The starting design is a 77-residue minibinder that lays its second and third helices against a mostly helical face of its target, a hemerythrin-like domain-containing protein from Ignavibacteria bacterium ADurb.Bin266. All structures and outcomes here are computed predictions, untested by experiment.

Target: MFLCPISDLRLLTDIVNGHITEDMKQVLVLTDQLKSELNQMLEEHKQIVSALDKFEAAAKKLNREEYVEFAADLKLHAKNEEEVTYPTAILIGEYLKLKLK

Starting binder: SEIEEEALKLPELLRNAESPEELLELIDDAMDVMERMFRSSRGGSSDAGAVIAAFAHAMADALAEEDEEEEEEEEER

Here is the predicted structure of the unmutated complex.
């Protein structure tokens, strides 16, 4: 399992300076895949949140605080992906397309 | 990967759990796998999202069934 190259500060610096490398072509593959799959991924997040709401409700009735906290944390992570991670990755991919022509 | 293998097994194990103790152990395992998948899955893997959804669904169904059984015993007429 590899870390996402988009989080690499050195890669972002190269993009801003217009230094296109082979690694950037690999990043573009990933961001194009994300863009093409975005609607399906957002629908999966809705299914995850719906299941976590049900899990959280049952956990509250069974007095399992650690399960409640897990559900809340995971829902927050999904929201951060929808509002920050996905739009940022797609923006970077679209910017790379302009630089690569 | 090890994560994909564990993901494939856990929903079935959760559905087949026969005791509350077994169910809680499986839920703890599933939560650990899901947390690792979230930390390593960033911005583009639909495979990880589908696995996480399957885990969440199986855990929710299994725990809700345990809760529902307790309510039925209390509300039985």
């Amino acid at each position: 399992m590899f870390l996402c190259p988009i989080s690499d500060l050195r890669l972002l610096t190269d993009i801003v300076n217009g230094h296109i490398t082979e690694d950037m072509k690999q990043v573009l593959v990933l961001t194009d895949q994300l863009k093409s799959e975005l609607n399906q991924m957002l629908e999966e997040h809705k299914q995850i949140v719906s299941a976590l709401d049900k899990f959280e409700a049952a956990a509250k009735k069974l007095n399992r605080e650690e399960y409640v906290e897990f559900a809340a944390d995971l829902k927050l992570h999904a929201k951060n992906e929808e509002e920050v991670t996905y739009p940022t990755a797609i923006l970077i991919g679209e910017y790379l397309k302009l630089k690569l022509k | 990967s090890e994560i994909e293998e564990e993901a494939l097994k856990l929903p079935e194990l959760l559905r087949n759990a026969e005791s509350p103790e077994e169910l809680l152990e499986l839920i703890d395992d599933a939560m650990d796998v899901m947390e690792r998948m979230f930390r390593s899955s960033r911005g583009g893997s639909s495979d990880a999202g589908a696995v996480i959804a399957a885990f969440a669904h199986a855990m929710a169904d299994a725990l809700a069934e345990e809760d529902e059984e307790e309510e039925e015993e209390e509300e039985e007429r």

Binder helix 2 rests against target Y67, F70 and L74, while helix 3 runs from target E37 past I48 and F55 to L62. Every swap is in the binder. Each mutant is built on and compared with the best design so far, and its swaps are kept only if it does better.

In helix 3, binder H57 grazes target A51, and L63 packs against target F55, A58, A59 and L62. How would you describe the impact of H57N/L63A on binding?

Result: Strongly negative, most likely. No reliable pose emerges. Alanine probably leaves a gap in the hydrophobic patch that leucine fills, though H57N may contribute.

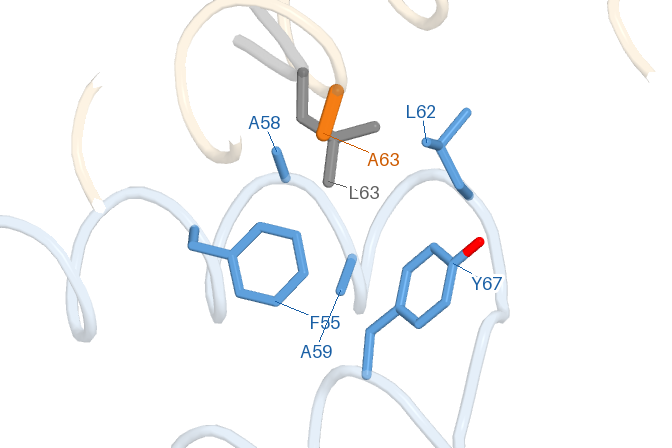
L63A beside target F55, A58, A59 and L62, with the old side chain gray, the new one orange and target residues blue. Only one of the repeated predictions is pictured each time, with dashes for its possible hydrogen bonds; only those that persist from model to model count as bonds in the text.

In the binder's loop, R42 brushes target L3 and C4, and G43 brushes target L34. Would you expect R42S/G43Q to loosen the binder's hold?

Result: No, the predicted hold is about unchanged. S42 skims target M1, L3 and C4, and Q43 finds no lasting partner. Such light contacts seem to matter little.

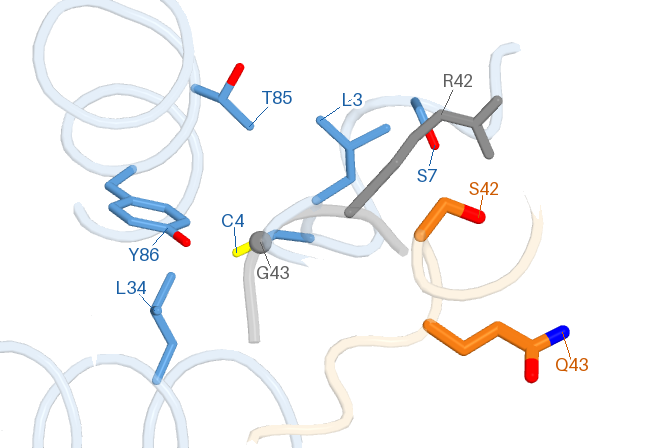
R42S/G43Q near target L3, C4 and L34.

Binder I3 in helix 1 has no stable contact, L24 in helix 2 leans on target R64 and Y67, and L63 sits against target F55 and its neighbours. What's the likely effect of I3S/L24D/L63Q?

Result: Likely a large loss in binding, with no dependable placement. Three hydrophobic side chains turn polar, which could cost both interface packing and the binder's own stability.

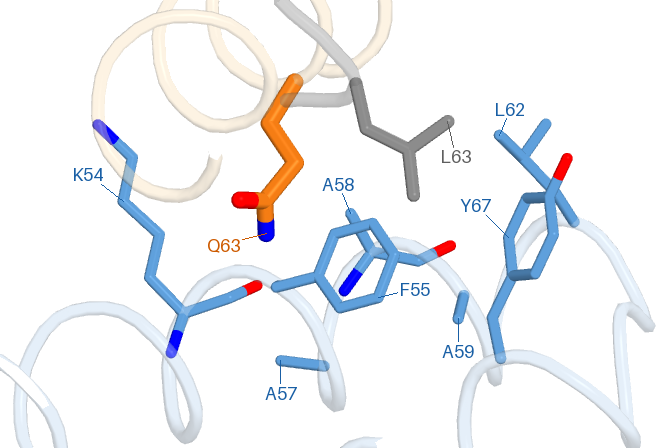
L63Q, overlaid on the earlier pose, with target F55, A58, A59 and L62.

Binder S40 in the loop lightly touches target F2, and A50 in helix 3 lightly touches target E44. Is S40L/A50G an upgrade?

Result: No, a steep predicted downgrade. The binder cannot be placed with confidence, and these faint contacts do not explain why.

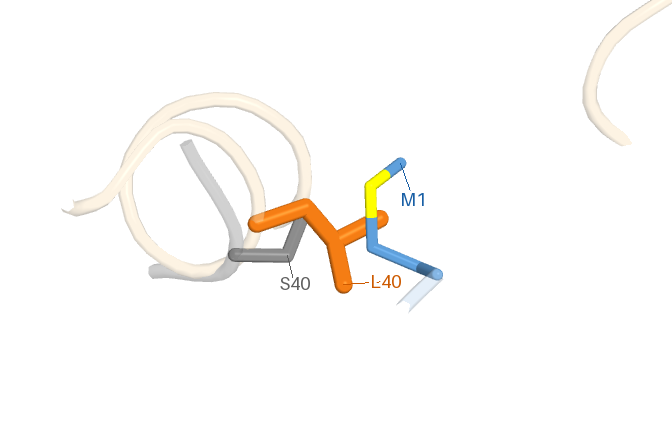
S40L, overlaid on the earlier pose, near target M1.

In helix 3, binder I52 packs against target I48, while E71 has no regular partner. Claim: the I52V/E71F mutant and the best design so far bind about equally. True or false?

Result: True, about equally, as modelled. V52 still meets target I48, so the smaller branched side chain seems sufficient, and F71 stays unengaged. Binder F38 trades target E81 for H45, and binder S46 gains target Q40.

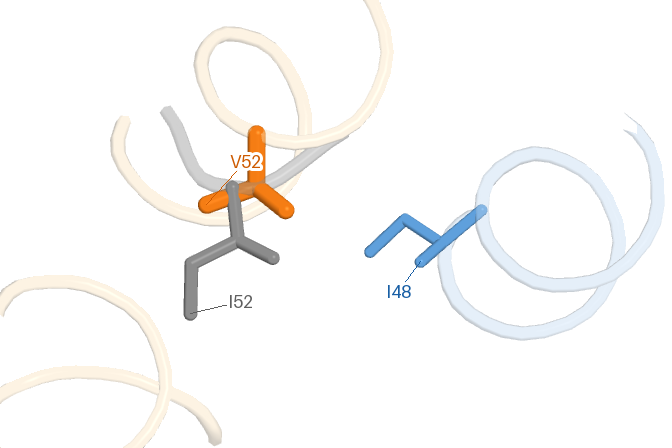
I52V beside target I48.

Binder F38 in helix 2 lies against target L74, H77, A78 and E81, A50 grazes target E44, and D67 in helix 3 forms a salt bridge with target K61. What happens to binding with F38M/A50G/D67L?

Result: It likely goes up, and this becomes the best design so far. M38 keeps target L74 and H77, G50 still grazes E44, and L67 packs against target A58, K61 and L62. Binder L24 gains a backbone hydrogen bond to target Y67, and binder E70 reaches target L62. Extra hydrophobic packing may outweigh the lost salt bridge, but no swap is isolated. A50G is tolerated here, casting suspicion on S40L earlier.

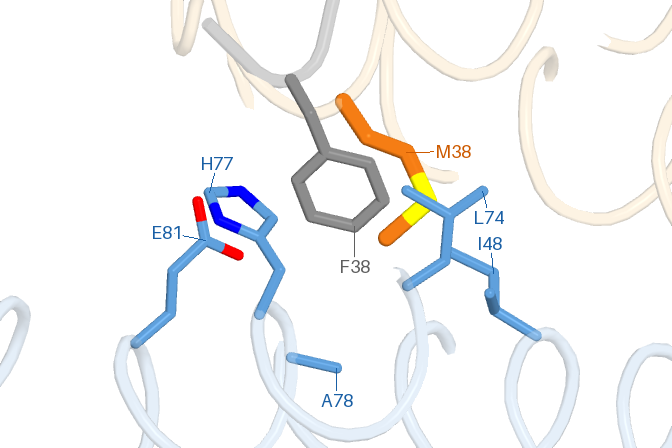
F38M beside target L74, H77, A78 and E81.

Binder A60 in helix 3 sits against target K54 and F55, and L67 covers target A58, K61 and L62. How would you describe the impact of A60L/L67K?

Result: Very negative, most likely, and no credible pose remains. Leucine may be too bulky at 60, while lysine at 67 would bring a positive charge toward target K61.

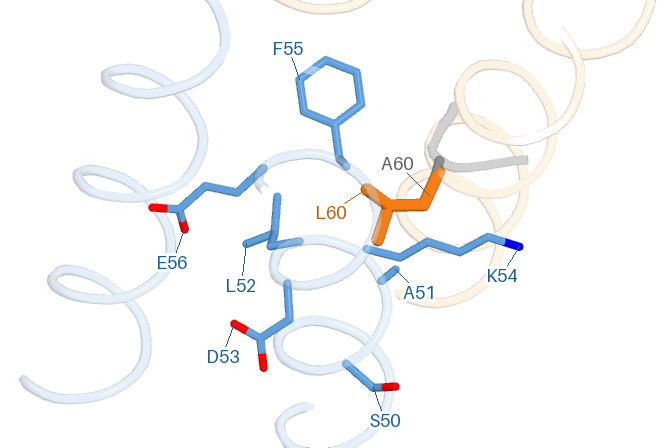
A60L, overlaid on the earlier pose, with target A51, K54 and F55.

Binder M38 contacts target L74 and H77, and binder E66 in helix 3 just reaches target L62. Would you expect M38F/E66A to loosen the hold?

Result: Yes, it is predicted to loosen. F38 keeps only target H77, and A66 has no stable contact. Flexible methionine may fit against target L74 better than a rigid ring, although E66A could share the cost.

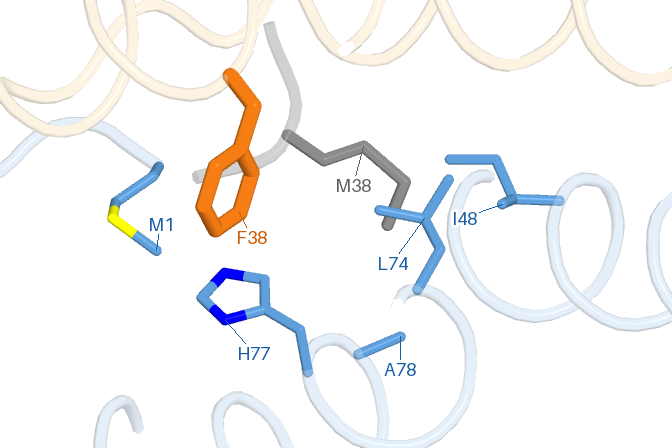
M38F near target L74 and H77.

Binder E35 in helix 2 rests on target F70, and A60 on target K54 and F55. What's the likely effect of E35F/A60F?

Result: Likely a severe loss in binding, with no trustworthy pose. Both mutants that enlarge A60 fare badly, suggesting little room there, though each carries another swap.

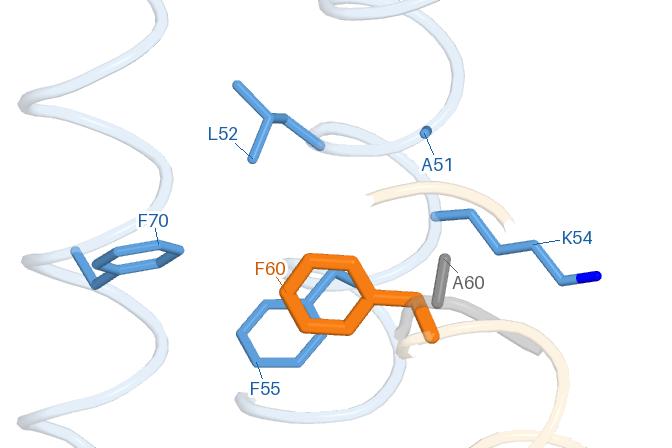
A60F, overlaid on the earlier pose, with target A51, K54 and F55.

Binder E35 touches target F70, A56 in helix 3 skims target A51, and L63 nestles among target F55, A58, A59, L62 and Y67. Is E35I/A56E/L63F an upgrade?

Result: No, a major predicted downgrade that leaves the pose uncertain. Phenylalanine may overfill leucine's site, or glutamate at 56 may push a charge against a nonpolar surface.

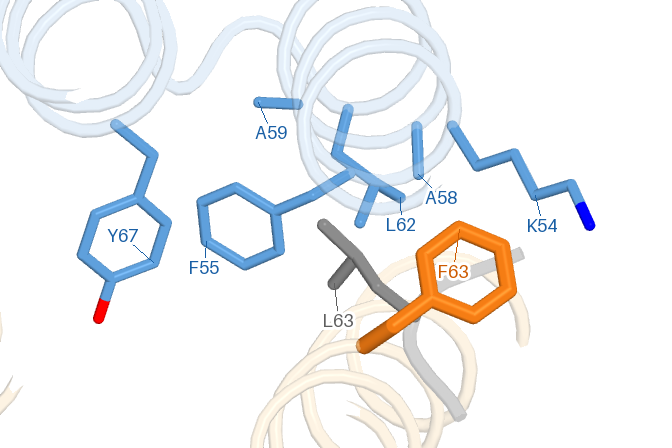
L63F among target F55, A58, A59, L62 and Y67.

Binder D28 in helix 2 hydrogen-bonds to target Y67, and S46 in helix 3 to target E37. Claim: the D28P/S46I mutant and the best design so far bind about equally. True or false?

Result: False; the mutant is predicted to bind far worse. Both hydrogen bonds vanish as P28 merely grazes target Y67 and I46 packs against target E37 and Q40. The pose shifts, and binder L24 loses target Y67. Proline probably also distorts helix 2.

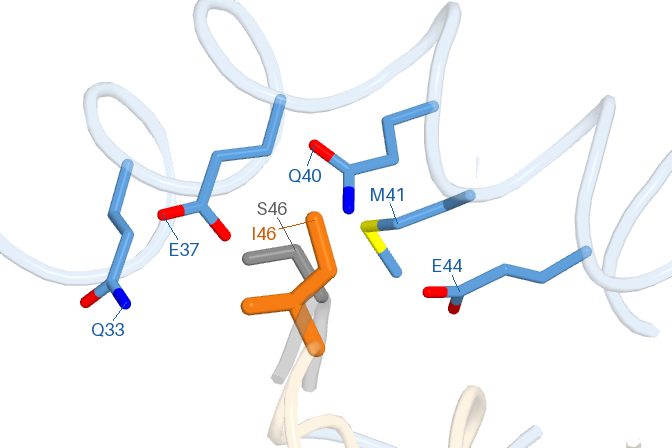
S46I beside target E37 and Q40.

Binder M31 in helix 2 lies across target Y67 and F70, and binder E70 in helix 3 touches target L62. What happens to binding with M31K/E70K?

Result: It likely drops sharply. K31 keeps target F70 and forms a salt bridge with target E66 but loses Y67, while K70 keeps target L62. Binder D28 now sits near the like-charged target E66, and binder D61 loses its salt bridge to target K54. The new ion pair apparently cannot offset these costs.

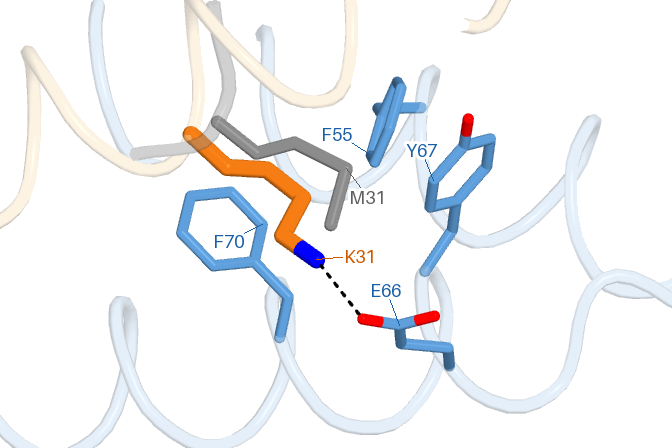
M31K near target E66, Y67 and F70.

In the current design, binder loop residues R42 and G43 make no lasting target contact. How would you describe the impact of R42S/G43Q on this background?

Result: Positive, most likely, and both swaps are kept. Neither new residue holds a contact, so the interface does not explain the gain. The same pair was neutral earlier, so its effect may depend on the rest of the binder.

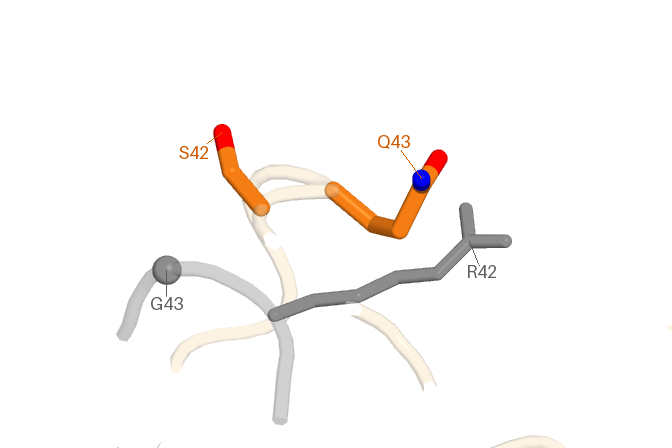
R42S/G43Q, with the old binder laid onto the new pose and no target residue near enough to draw.

Binder I27 in helix 2 packs against target F55 and Y67, and L67 against target A58, K61 and L62. Would you expect I27L/L67K to loosen the hold?

Result: Yes, the modelled hold loosens greatly. L27 keeps only target Y67, K67 keeps only the like-charged target K61, and binder E70 loses target L62. Repulsion and lost packing probably outweigh the new contacts of binder M31 with target F55 and binder M34 with target L52 and L74.

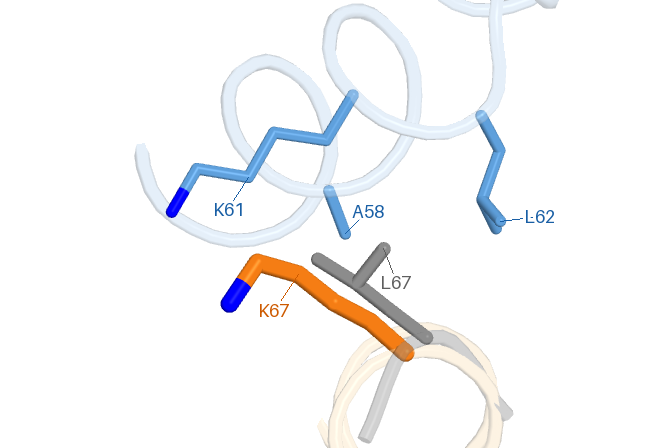
L67K beside target A58, K61 and L62.

Binder M31 covers target Y67 and F70, and E35 also meets target F70. What's the likely effect of M31A/E35P?

Result: Likely a heavy loss in binding, with no convincing pose. Alanine offers the target's aromatic rings little to pack against, and proline may kink helix 2.

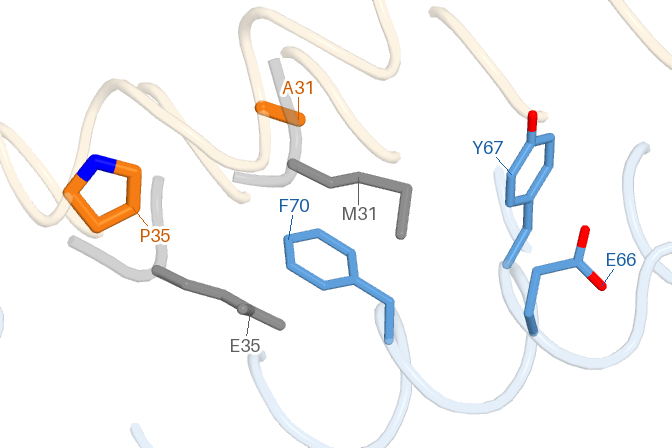
M31A/E35P, overlaid on the earlier pose, with target Y67 and F70.

Binder L63 contacts target F55, A58, A59, L62 and Y67, and E70 contacts target L62. Is L63I/E70Y an upgrade?

Result: No, a predicted downgrade. I63 loses target A59 and Y67, and Y70 finds no stable partner. As the pose shifts, binder A56 gains target A51, but binder D28 loses its hydrogen bond to target Y67 and binder L67 loses target A58. Leucine's shape may matter as well as its hydrophobicity, though Y70 could contribute.

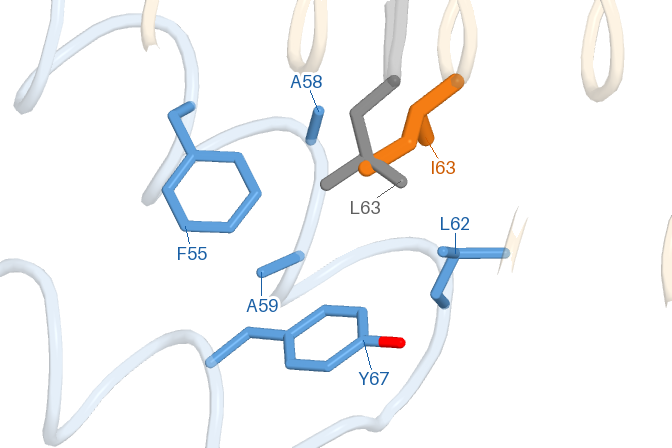
L63I among target F55, A58, A59, L62 and Y67.

Binder D28 hydrogen-bonds to target Y67, and H57 rests on target A51. Claim: the D28Y/H57S mutant and the best design so far bind about equally. True or false?

Result: False; the mutant is predicted to bind better and is carried forward. Y28 packs against target E66 and Y67 and hydrogen-bonds to that glutamate, while S57 only brushes target A51. The binder's own E66 gains target L62 and a salt bridge to target R64, though binder L24 loses its packing on target R64 and Y67. Tyrosine plausibly suits this acidic, aromatic spot better than aspartate, but H57S may also help.

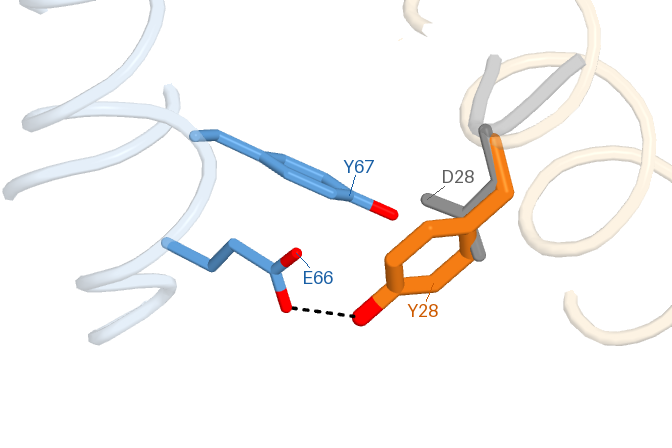
D28Y beside target E66 and Y67.

In helix 3, binder G49 skims target E44 and I48, and A64 skims target A58. What happens to binding with G49T/A64V?

Result: It likely goes up, and both swaps are kept. T49 packs against target E44, and V64 lightly touches target K54 and A58. Binder S46 gains packing on target E37 and Q40 and a backbone hydrogen bond to E37. The slightly larger side chains may fill spare room.

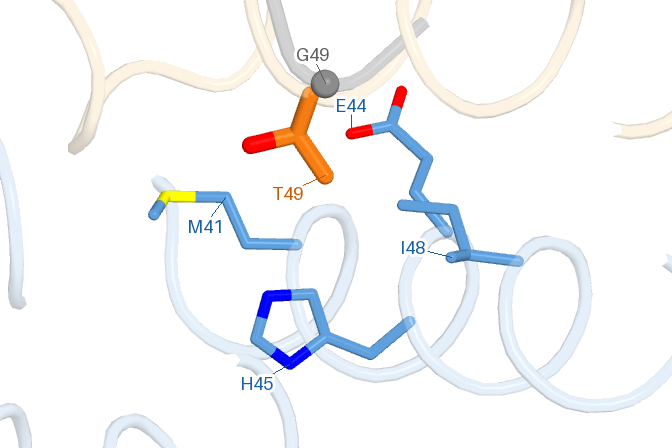
G49T near target E44 and I48.

The best design overall carries D28Y/F38M/R42S/G43Q/G49T/A50G/H57S/A64V/D67L. It has a confidently modelled interface and is predicted to bind far better than the start.

Final binder: SEIEEEALKLPELLRNAESPEELLELIYDAMDVMERMMRSSSQGSSDATGVIAAFASAMADALVEELEEEEEEEEER

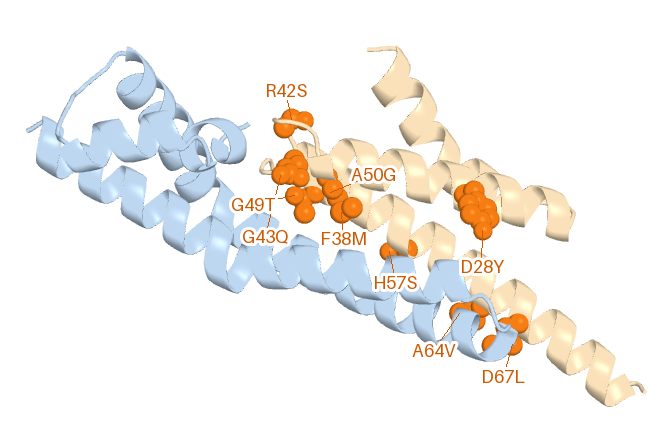
The final complex, with the target pale blue, the binder pale orange and side chains that differ from the start as orange spheres.

The predictions favor a closely fitted hydrophobic core, though swaps came in groups, so single-position preferences are inferences. On binder helix 3, they favor leucines at 63 and 67 against the target patch of F55, A58 and L62, small alanines at 56 and 60, and isoleucine or valine at 52 against target I48. On helix 2, they favor I27 and M31 against target F55, Y67 and F70, methionine at 38 against target L74 and H77, and tyrosine at 28 beside target E66 and Y67. Polar residues line the rim, where binder S46 and T49 meet target E37 and E44, and binder D61 and E66 pair with target K54 and R64.

The same predictions argue against bulk at binder position 60, changes in size, shape or polarity at 63, lysine at 31 or 67, and proline within helix 2.